Recognition of an Xcc1710-like domain by a nanobody

A surface that mixes charged and nonpolar side chains poses a double problem: a binder must cover the nonpolar groups while finding partners for any charges it takes out of water. The site on this Xcc1710-like domain-containing protein, from a Pseudomonadota bacterium, is of that kind, with arginines and acidic residues set among the aliphatic side chains of helices and strands.

Target sequence: MKLHEHIQRHMNLVSRYGPAGIEVNGMNHARPLILAPGFIHADWIAGPEQLTPESLAPLWPLDPRVVLVGATGVAVAGLKSLRSFLATRQVALEVMDLGAACRTYNVLAQEERQVVALLFPS

Starting nanobody (VHH) sequence: QVQLVESGGGLVQSGDSLRLSCTASGRLFSFSLFGWYRQAPGKRRELVADIWSVGRPKYADSVKGRFTISRDNTKDTVYLQMNSLKPEDTAVYYCNALFLSSIERYWGKGTQVTVSS

Computed backbone of the complex, before any changes:
Amino acid sequence: MKLHEHIQRHMNLVSRYGPAGIEVNGMNHARPLILAPGFIHADWIAGPEQLTPESLAPLWPLDPRVVLVGATGVAVAGLKSLRSFLATRQVALEVMDLGAACRTYNVLAQEERQVVALLFPS
Amino acid sequence: QVQLVESGGGLVQSGDSLRLSCTASGRLFSFSLFGWYRQAPGKRRELVADIWSVGRPKYADSVKGRFTISRDNTKDTVYLQMNSLKPEDTAVYYCNALFLSSIERYWGKGTQVTVSS
């Protein structure tokens, strides 16, 4: 008997973004989101003011090489400190508006670049 | 306009070393990601190595331990040190740079590396 393995890779990609939130896997997300090709954490933090090194604990099993922060019209505090923290883990930080982050995430995820996006709707 | 200019290619013998460089001009911003790709005759272009602004380099398995990528952000220049060259390393080597905020990707014209046995 011959075992035949047929594995289809599922990849989380942003299909839509706008004032109402960010759509992934047919679900709209209006709250802060951790997004990676094989991981999504929709029940993460309440807002950008709660972004801390401790809140990044879910990232480490994902072994990221680059973290994107995407926000438009909201302040994300502590980015300089966060950049320094990520650098100690040899992880690059890139900060941009939400739309740019969604589009950039999709490109990097499809290129298998070990990207994680921290997305802040609205 | 952004231009990437590679240099350092050439004809060498198996076991030799070469250092490639690629300098970006025409933009004052640092690029997010630099990479070296190569394309041998009849083959698809493949990633050799890349490096983010901060962080660990990534290498193709075929070059690990022999090749080293580095960058000098003050000169907008990326380097590829190629040691212990083999005939299978023969290819055109292309520099690639990515500016993330607008997803702009730039390619150099390439530099030929030929390794004779």

All structures and binding outcomes here come from prediction, and none from measurement.

In the binder's CDR2 loop, Asp50 forms salt bridges with target Arg65 and Arg113, while Trp52 lies against target Arg65, Val66, Ala92 and Leu108. Binder Leu33 and Tyr37 also meet target Arg113. In CDR3, binder Leu100 and Ile103 rest against the helix around target Thr104, and binder Arg105 pairs with target Glu111. Each design below adds mutations to the running best, which is initially this starting nanobody.

1. Leu98Glu/Ile103Val/Arg105Glu is expected to hurt binding greatly. In the starting binder, Leu98 grazes target Leu108, Ile103 lies on target Arg103, Thr104 and Val107, and Arg105 pairs with target Glu111. The mutations trim a nonpolar side chain and add acids that might repel that glutamate. No reliable pose emerges, however, so the cause remains open.

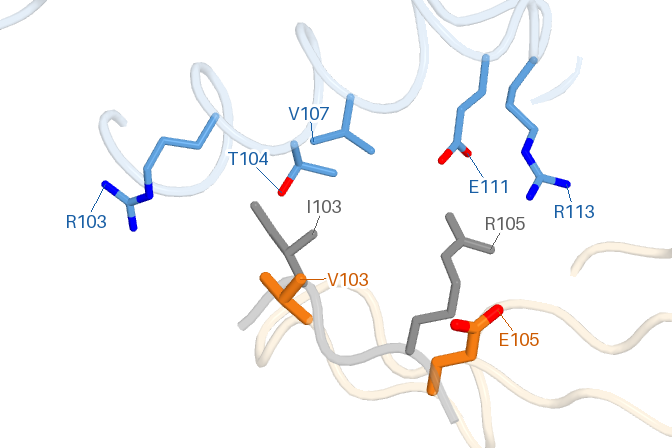
Arg105Glu and Ile103Val near target Arg103, Val107 and Glu111, with old side chains in gray, new ones in orange and target residues in blue. In every panel, a dashed line is a polar contact in that particular model; the description keeps to bonds found in a majority of the models.

2. A large loss is expected from Asp50Pro/Val54Glu/Pro57Leu. Proline removes the carboxylate that bridges target Arg65 and Arg113, and glutamate puts a charge where valine meets target Ala87. Either could be costly, as could moving a backbone restraint within CDR2, but the model cannot place this design with confidence.

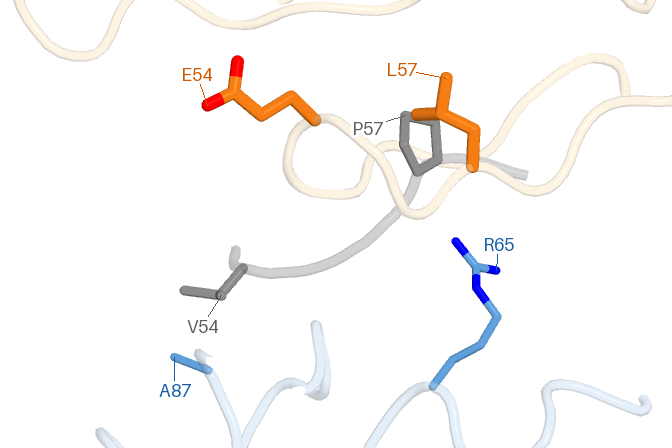
Val54Glu and Pro57Leu, laid onto the earlier design's pose, with target Arg65 and Ala87.

3. Leu98Arg/Phe99Arg/Arg105Asp is expected to help, and the design becomes the running best. The salt bridge to target Glu111 passes from binder position 105 to Arg98, which replaces a leucine that hardly reached the target. The bridge may be better placed there, although it still brings a positive charge near target Arg113. Binder Arg99 and Asp105 make no lasting contact. Elsewhere, binder Val54 gains target Val91 and Ala92, while binder Ile103 leaves target Arg103. The credit belongs to the mutations as a set.

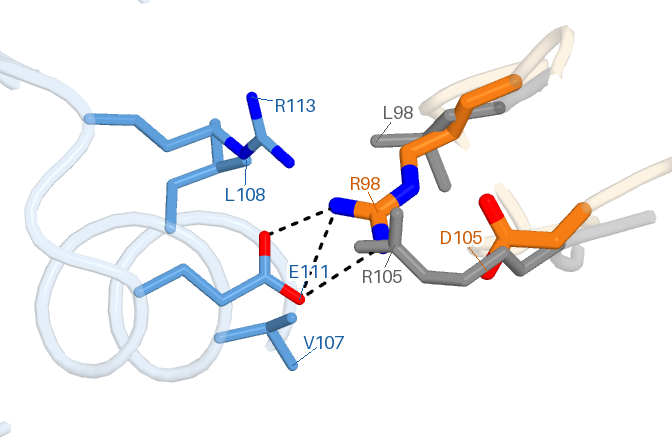
Leu98Arg and Arg105Asp with target Val107, Leu108, Glu111 and Arg113.

4. Val54Trp/Ser101Asn is expected to hurt. Binder Val54 fits a nonpolar patch of target Ala87, Val91 and Ala92; tryptophan keeps only the last of these and reaches target Arg83, which suggests that it is too large for the patch. New hydrogen bonds from binder Arg56 to the target backbone do not make up the loss. Binder position 101 remains marginal.

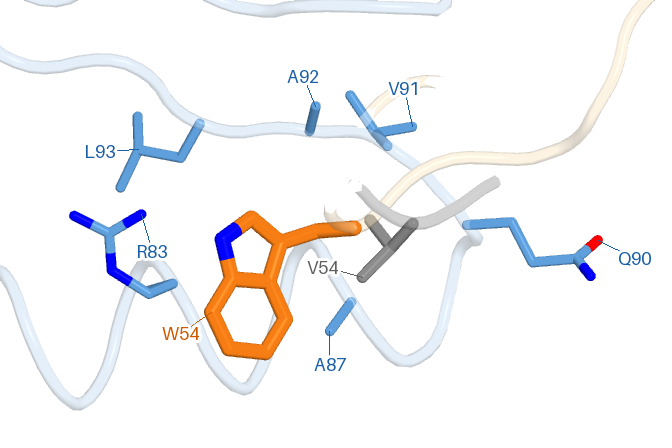
Val54Trp with target Arg83, Ala87, Val91 and Ala92.

5. With Arg56His/Pro57Trp, binding is expected to suffer. Histidine can still hydrogen-bond to target Arg65, but it is shorter than arginine and mostly neutral, and the salt bridge to target Asp63 disappears. The new tryptophan finds no steady partner. Binder Asp50 and Trp52 also lose their hold on target Arg65, so the disturbance seems to spread through CDR2.

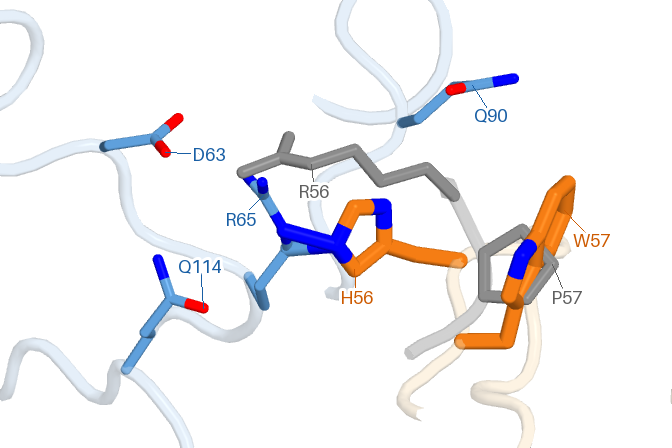
Arg56His and Pro57Trp with target Asp63, Arg65, Gln90 and Gln114.

6. Leu33Tyr/Ser53Asp/Leu100Thr is expected to hurt severely. Binder Leu33 had rested on target Arg113, and binder Leu100 on target Glu94, Met96, Thr104 and Leu108. A bulky ring at the first position and a short polar group at the second could spoil this packing, while aspartate adds charge near target Ala92. The pose is too uncertain to tell these effects apart.

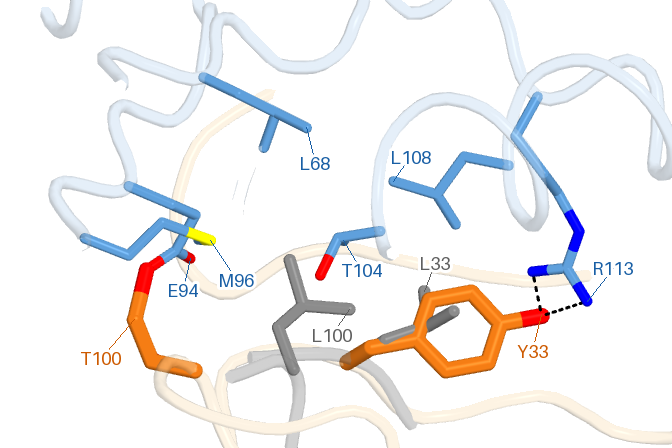
Leu100Thr and Leu33Tyr with target Glu94, Met96, Thr104, Leu108 and Arg113.

7. For Ser53Asn/Pro57Thr/Arg98Leu, the expected harm is large. Returning binder position 98 to leucine removes the salt bridge to target Glu111, and this time the binder has no Arg105 to supply another. Binder Trp52 also loses target Leu108. The other mutated positions make only glancing contact before and after, so the unpaired glutamate is the likeliest explanation, though it is not tested alone.

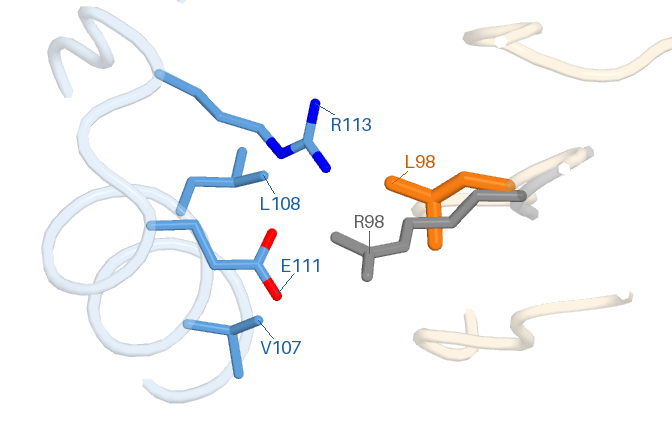
Arg98Leu with target Val107, Leu108, Glu111 and Arg113.

8. Ser102Leu/Ile103Gly is expected to help, and both mutations are carried into the running best. The contacts do not explain the gain. Binder position 102 has no steady partner in either form, glycine gives up the packing on target Thr104 and Val107, and binder Leu100 loses its backbone hydrogen bond to that threonine. Glycine may let CDR3 adopt a less strained shape, but this is conjecture.

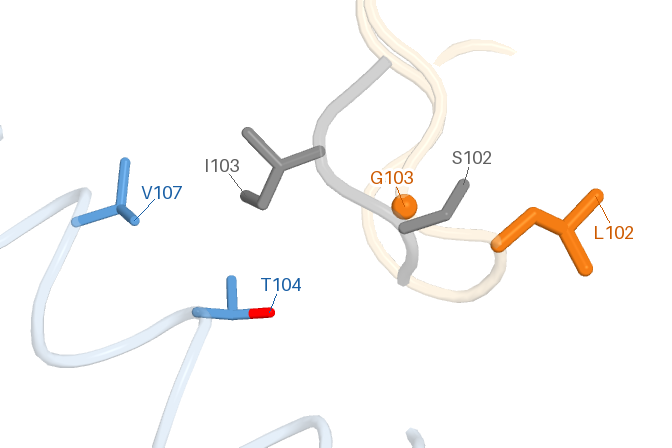
Ile103Gly and Ser102Leu with target Thr104 and Val107.

9. Leu33Phe/Lys58Asn/Ser101Pro is expected to hurt badly. Binder Lys58 lies along target Arg65 and hydrogen-bonds to target Gln114, whereas the shorter asparagine only brushes the arginine. Phenylalanine still meets target Arg113 and proline picks up target Ala100, but binder Trp52 parts from target Ala92. The lost CDR2 contacts plausibly outweigh the new one in CDR3.

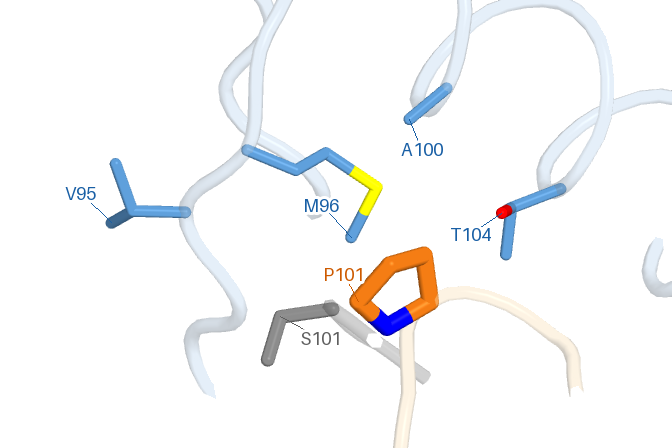
Ser101Pro with target Val95, Met96, Ala100 and Thr104.

10. Ser32Phe/Ile51Ala/Ser101Asn brings a steep fall in expected binding. In the running best, binder Ser32 hydrogen-bonds to target Glu94; phenylalanine touches that residue but has no hydroxyl to offer it. Binder Lys58 also loses target Arg65 and Gln114, perhaps because alanine gives CDR2 less internal support. New packing of the asparagine on target Met96 does not compensate.

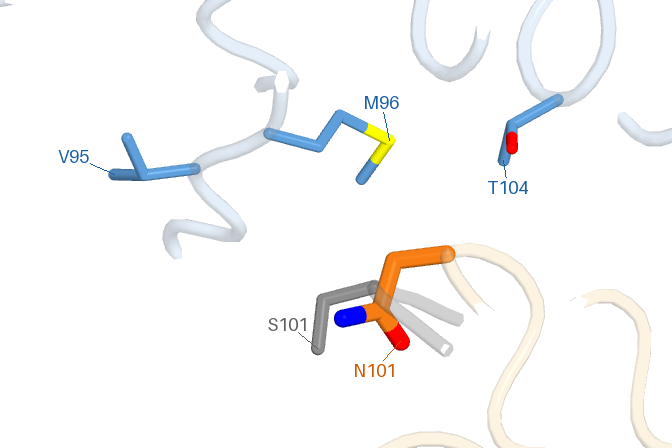
Ser101Asn with target Val95, Met96 and Thr104.

11. Ser32Thr/Leu33Ile/Pro57Gly is expected to hurt a great deal. Threonine preserves the hydrogen bond to target Glu94, but isoleucine, branched closer to the backbone than leucine, scarcely reaches target Arg113. Glycine may also loosen CDR2. Binder Trp52 loses target Ala92 and binder Leu100 loses target Glu94, suggesting that modest changes of shape can unsettle packing across the site.

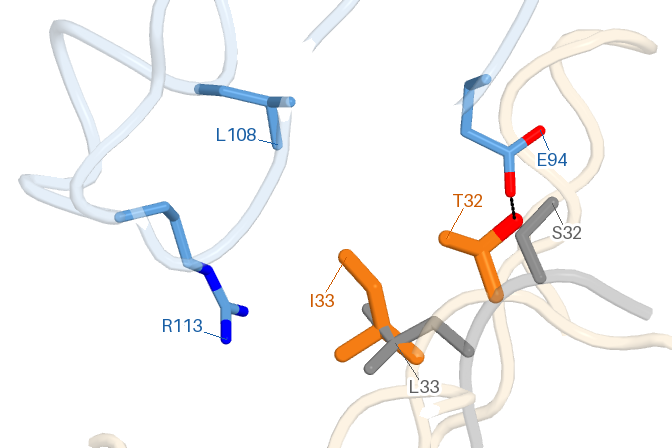
Ser32Thr and Leu33Ile with target Glu94, Leu108 and Arg113.

12. With Leu33Gly/Ser53Asp/Arg98Tyr, much weaker binding is expected. Glycine deletes a side chain that supports target Arg113, and tyrosine cannot replace the ionic pairing with target Glu111. These losses are plausible causes, as is the added acid, but the design has no dependable pose in which to examine them.

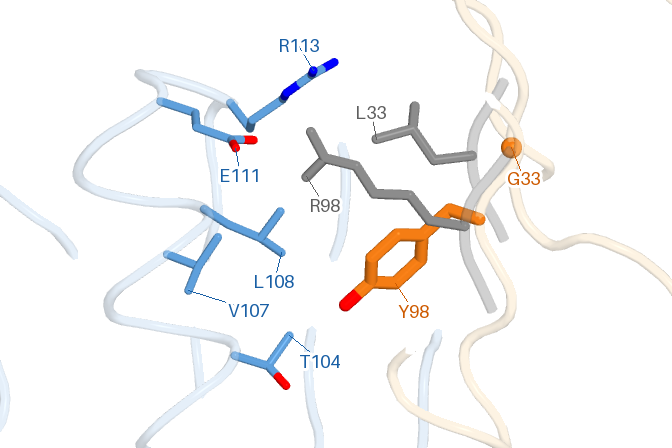
Arg98Tyr and Leu33Gly, laid onto the earlier design's pose, with target Leu108, Glu111 and Arg113.

13. Leu102Ser/Asp105Arg, which restores two starting residues, is expected to hurt sharply. Neither outgoing side chain has a steady target contact. The returning arginine only grazes target Glu111, which is now paired with binder Arg98. Meanwhile, binder Tyr37 loses its hydrogen bond to target Arg113, and binder Asp50 and Trp52 lose target Arg65. Excess positive charge or an altered CDR3 shape may be shifting the whole interface.

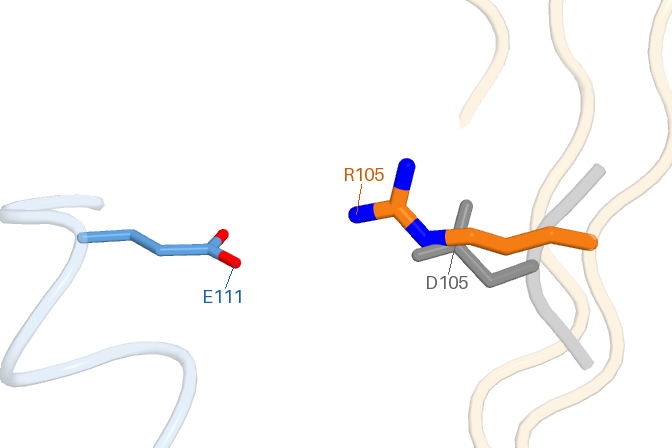
Asp105Arg with target Glu111.

14. Ser32Asn/Val54Phe/Leu100Ser is expected to do serious harm. The mutations alter the hydrogen-bond donor to target Glu94, put a large ring where valine fits target Ala87, Gln90, Val91 and Ala92, and remove the leucine lying on target Glu94 and Thr104. The model settles on no clear pose, although the result is consistent with the poor showing of tryptophan at binder position 54.

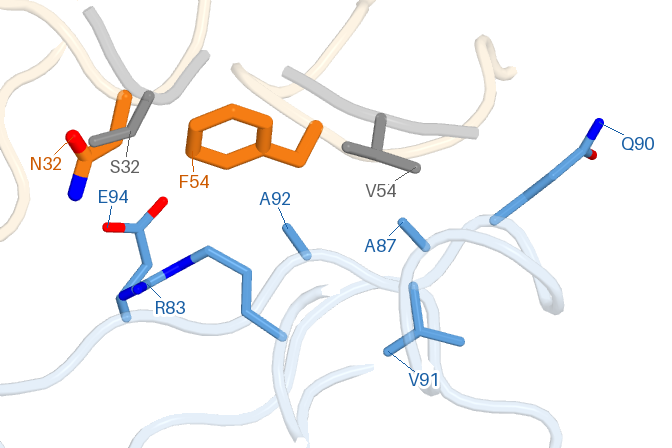
Val54Phe and Ser32Asn with target Ala87, Gln90, Val91, Ala92 and Glu94.

15. Ser32Tyr/Asp50Glu/Arg98Asn is expected to hurt greatly. Glutamate keeps the charge that suits target Arg65 and Arg113 but carries it one methylene farther out. Asparagine cannot form a salt bridge with target Glu111, and tyrosine is far bulkier than the serine beside target Glu94. With these changes combined and no trustworthy pose, the effect of the longer acid alone is unknown.

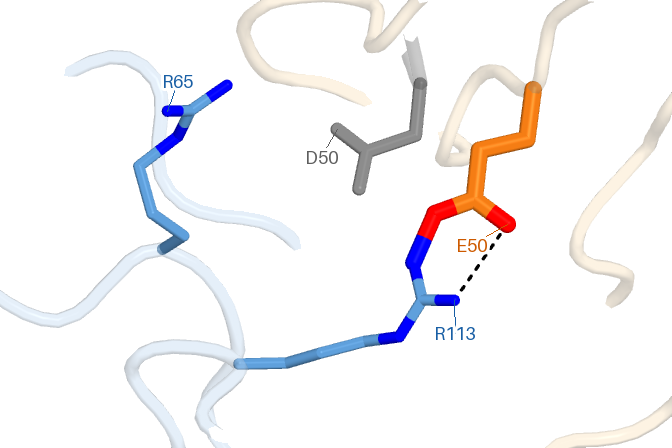
Asp50Glu with target Arg65 and Arg113.

16. For Asp50Tyr/Arg98Tyr, the prediction is a heavy loss of binding. Neutral rings replace both the acid that pairs with target Arg65 and Arg113 and the base that pairs with target Glu111. The binder can no longer be placed reliably, as might be expected if these complementary charges orient it.

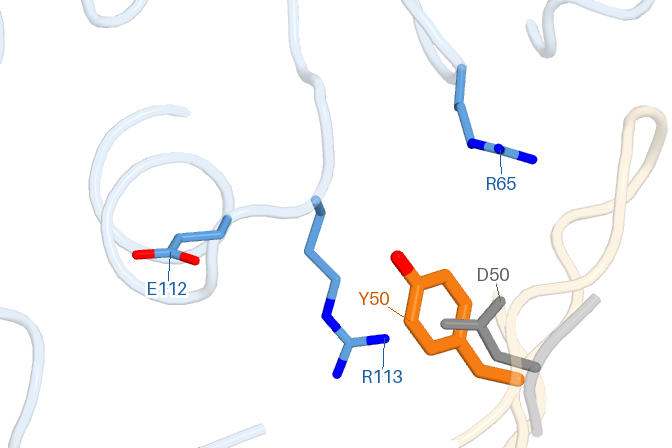
Asp50Tyr with target Arg65, Glu112 and Arg113.

17. Ser32His/Trp52Phe/Leu100Gln is expected to hurt severely. Phenylalanine touches the same target residues as tryptophan, though with a smaller ring. Histidine meets target Glu94 without the serine's hydrogen bond, and glutamine trades the leucine's packing for a hydrogen bond to the backbone of target Val95. Binder Lys58 also loses target Arg65 and Gln114. The harm may be the sum of these losses.

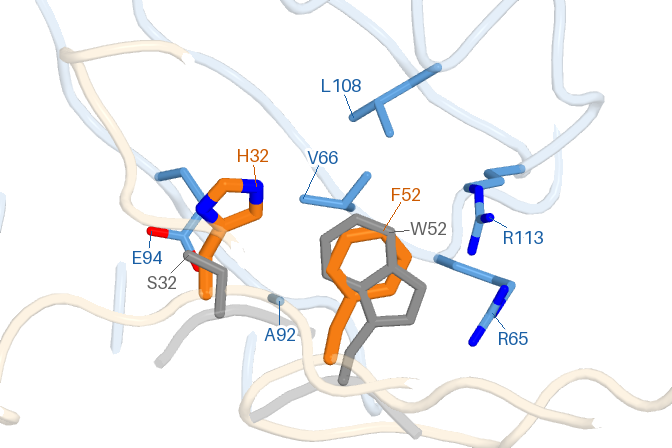
Trp52Phe and Ser32His with target Arg65, Val66, Ala92, Glu94, Leu108 and Arg113.

18. Ser53Arg/Gly55Ser/Lys58Gly is expected to weaken binding greatly. The new arginine forms a salt bridge with target Glu94 but also approaches the like charge of target Arg83. Glycine gives up the lysine's hold on target Arg65 and Gln114, the new serine makes only light contacts, and binder Trp52 slips from target Arg65 and Arg113. An added ion pair apparently cannot repay this disruption.

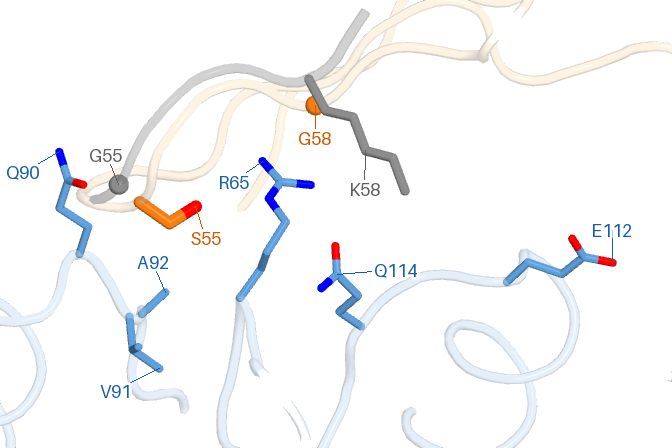
Lys58Gly and Gly55Ser with target Arg65, Gln90, Ala92 and Gln114.

19. Leu33Pro/Leu100Phe is expected to hurt badly. Proline replaces the leucine against target Arg113 and may distort the CDR1 backbone, while a rigid phenyl ring may not fit where leucine meets target Glu94 and Thr104. The pose is too uncertain to confirm either idea, but keeping both positions nonpolar does not seem to be enough.

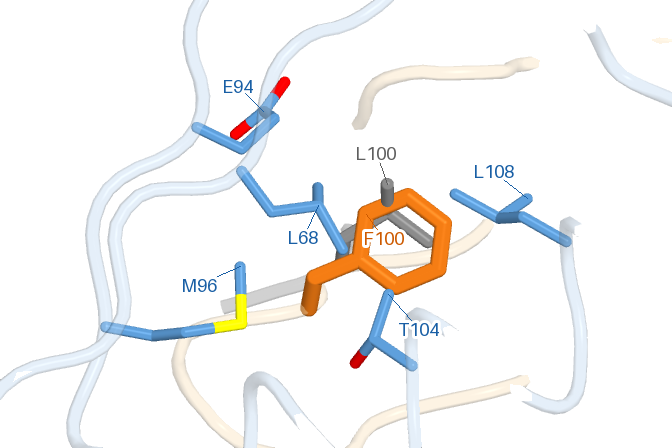
Leu100Phe with target Leu68, Glu94, Met96, Thr104 and Leu108.

The best design overall is design 8, which carries Leu98Arg/Phe99Arg/Ser102Leu/Ile103Gly/Arg105Asp. It is predicted to bind far better than the starting nanobody, and its interface is modelled with confidence.

Final sequence: QVQLVESGGGLVQSGDSLRLSCTASGRLFSFSLFGWYRQAPGKRRELVADIWSVGRPKYADSVKGRFTISRDNTKDTVYLQMNSLKPEDTAVYYCNARRLSLGEDYWGKGTQVTVSS

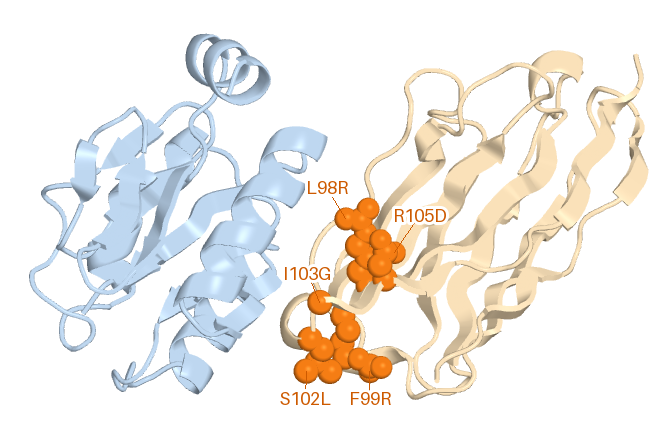
The final complex, with the target in pale blue, the binder in pale orange and the side chains that differ from the start as orange spheres.

The predictions favor a binder that answers the target's charges at specific places: aspartate at binder position 50 for target Arg65 and Arg113, and arginine at binder position 98 for target Glu111. Hydrogen bonds surround these pairs, from binder Ser32, Tyr37 and Lys58 to target Glu94, Arg113 and Gln114, respectively, with a backbone hydrogen bond between binder Arg56 and target Arg65. The favored packing uses the broad ring of binder Trp52 at the centre, compact Val54 on the patch around target Ala92, and leucines at binder positions 33 and 100. The binder's CDR3 fares best with Arg99, Leu102, Gly103 and Asp105, although none holds the target directly.

Because the mutations come in groups, each preference is an inference. Taken together, the predictions argue against neutralizing binder position 50 or 98, placing rings at 32 or 54, shortening the lysine at 58, and replacing the proline at 57 or the leucines at 33 and 100.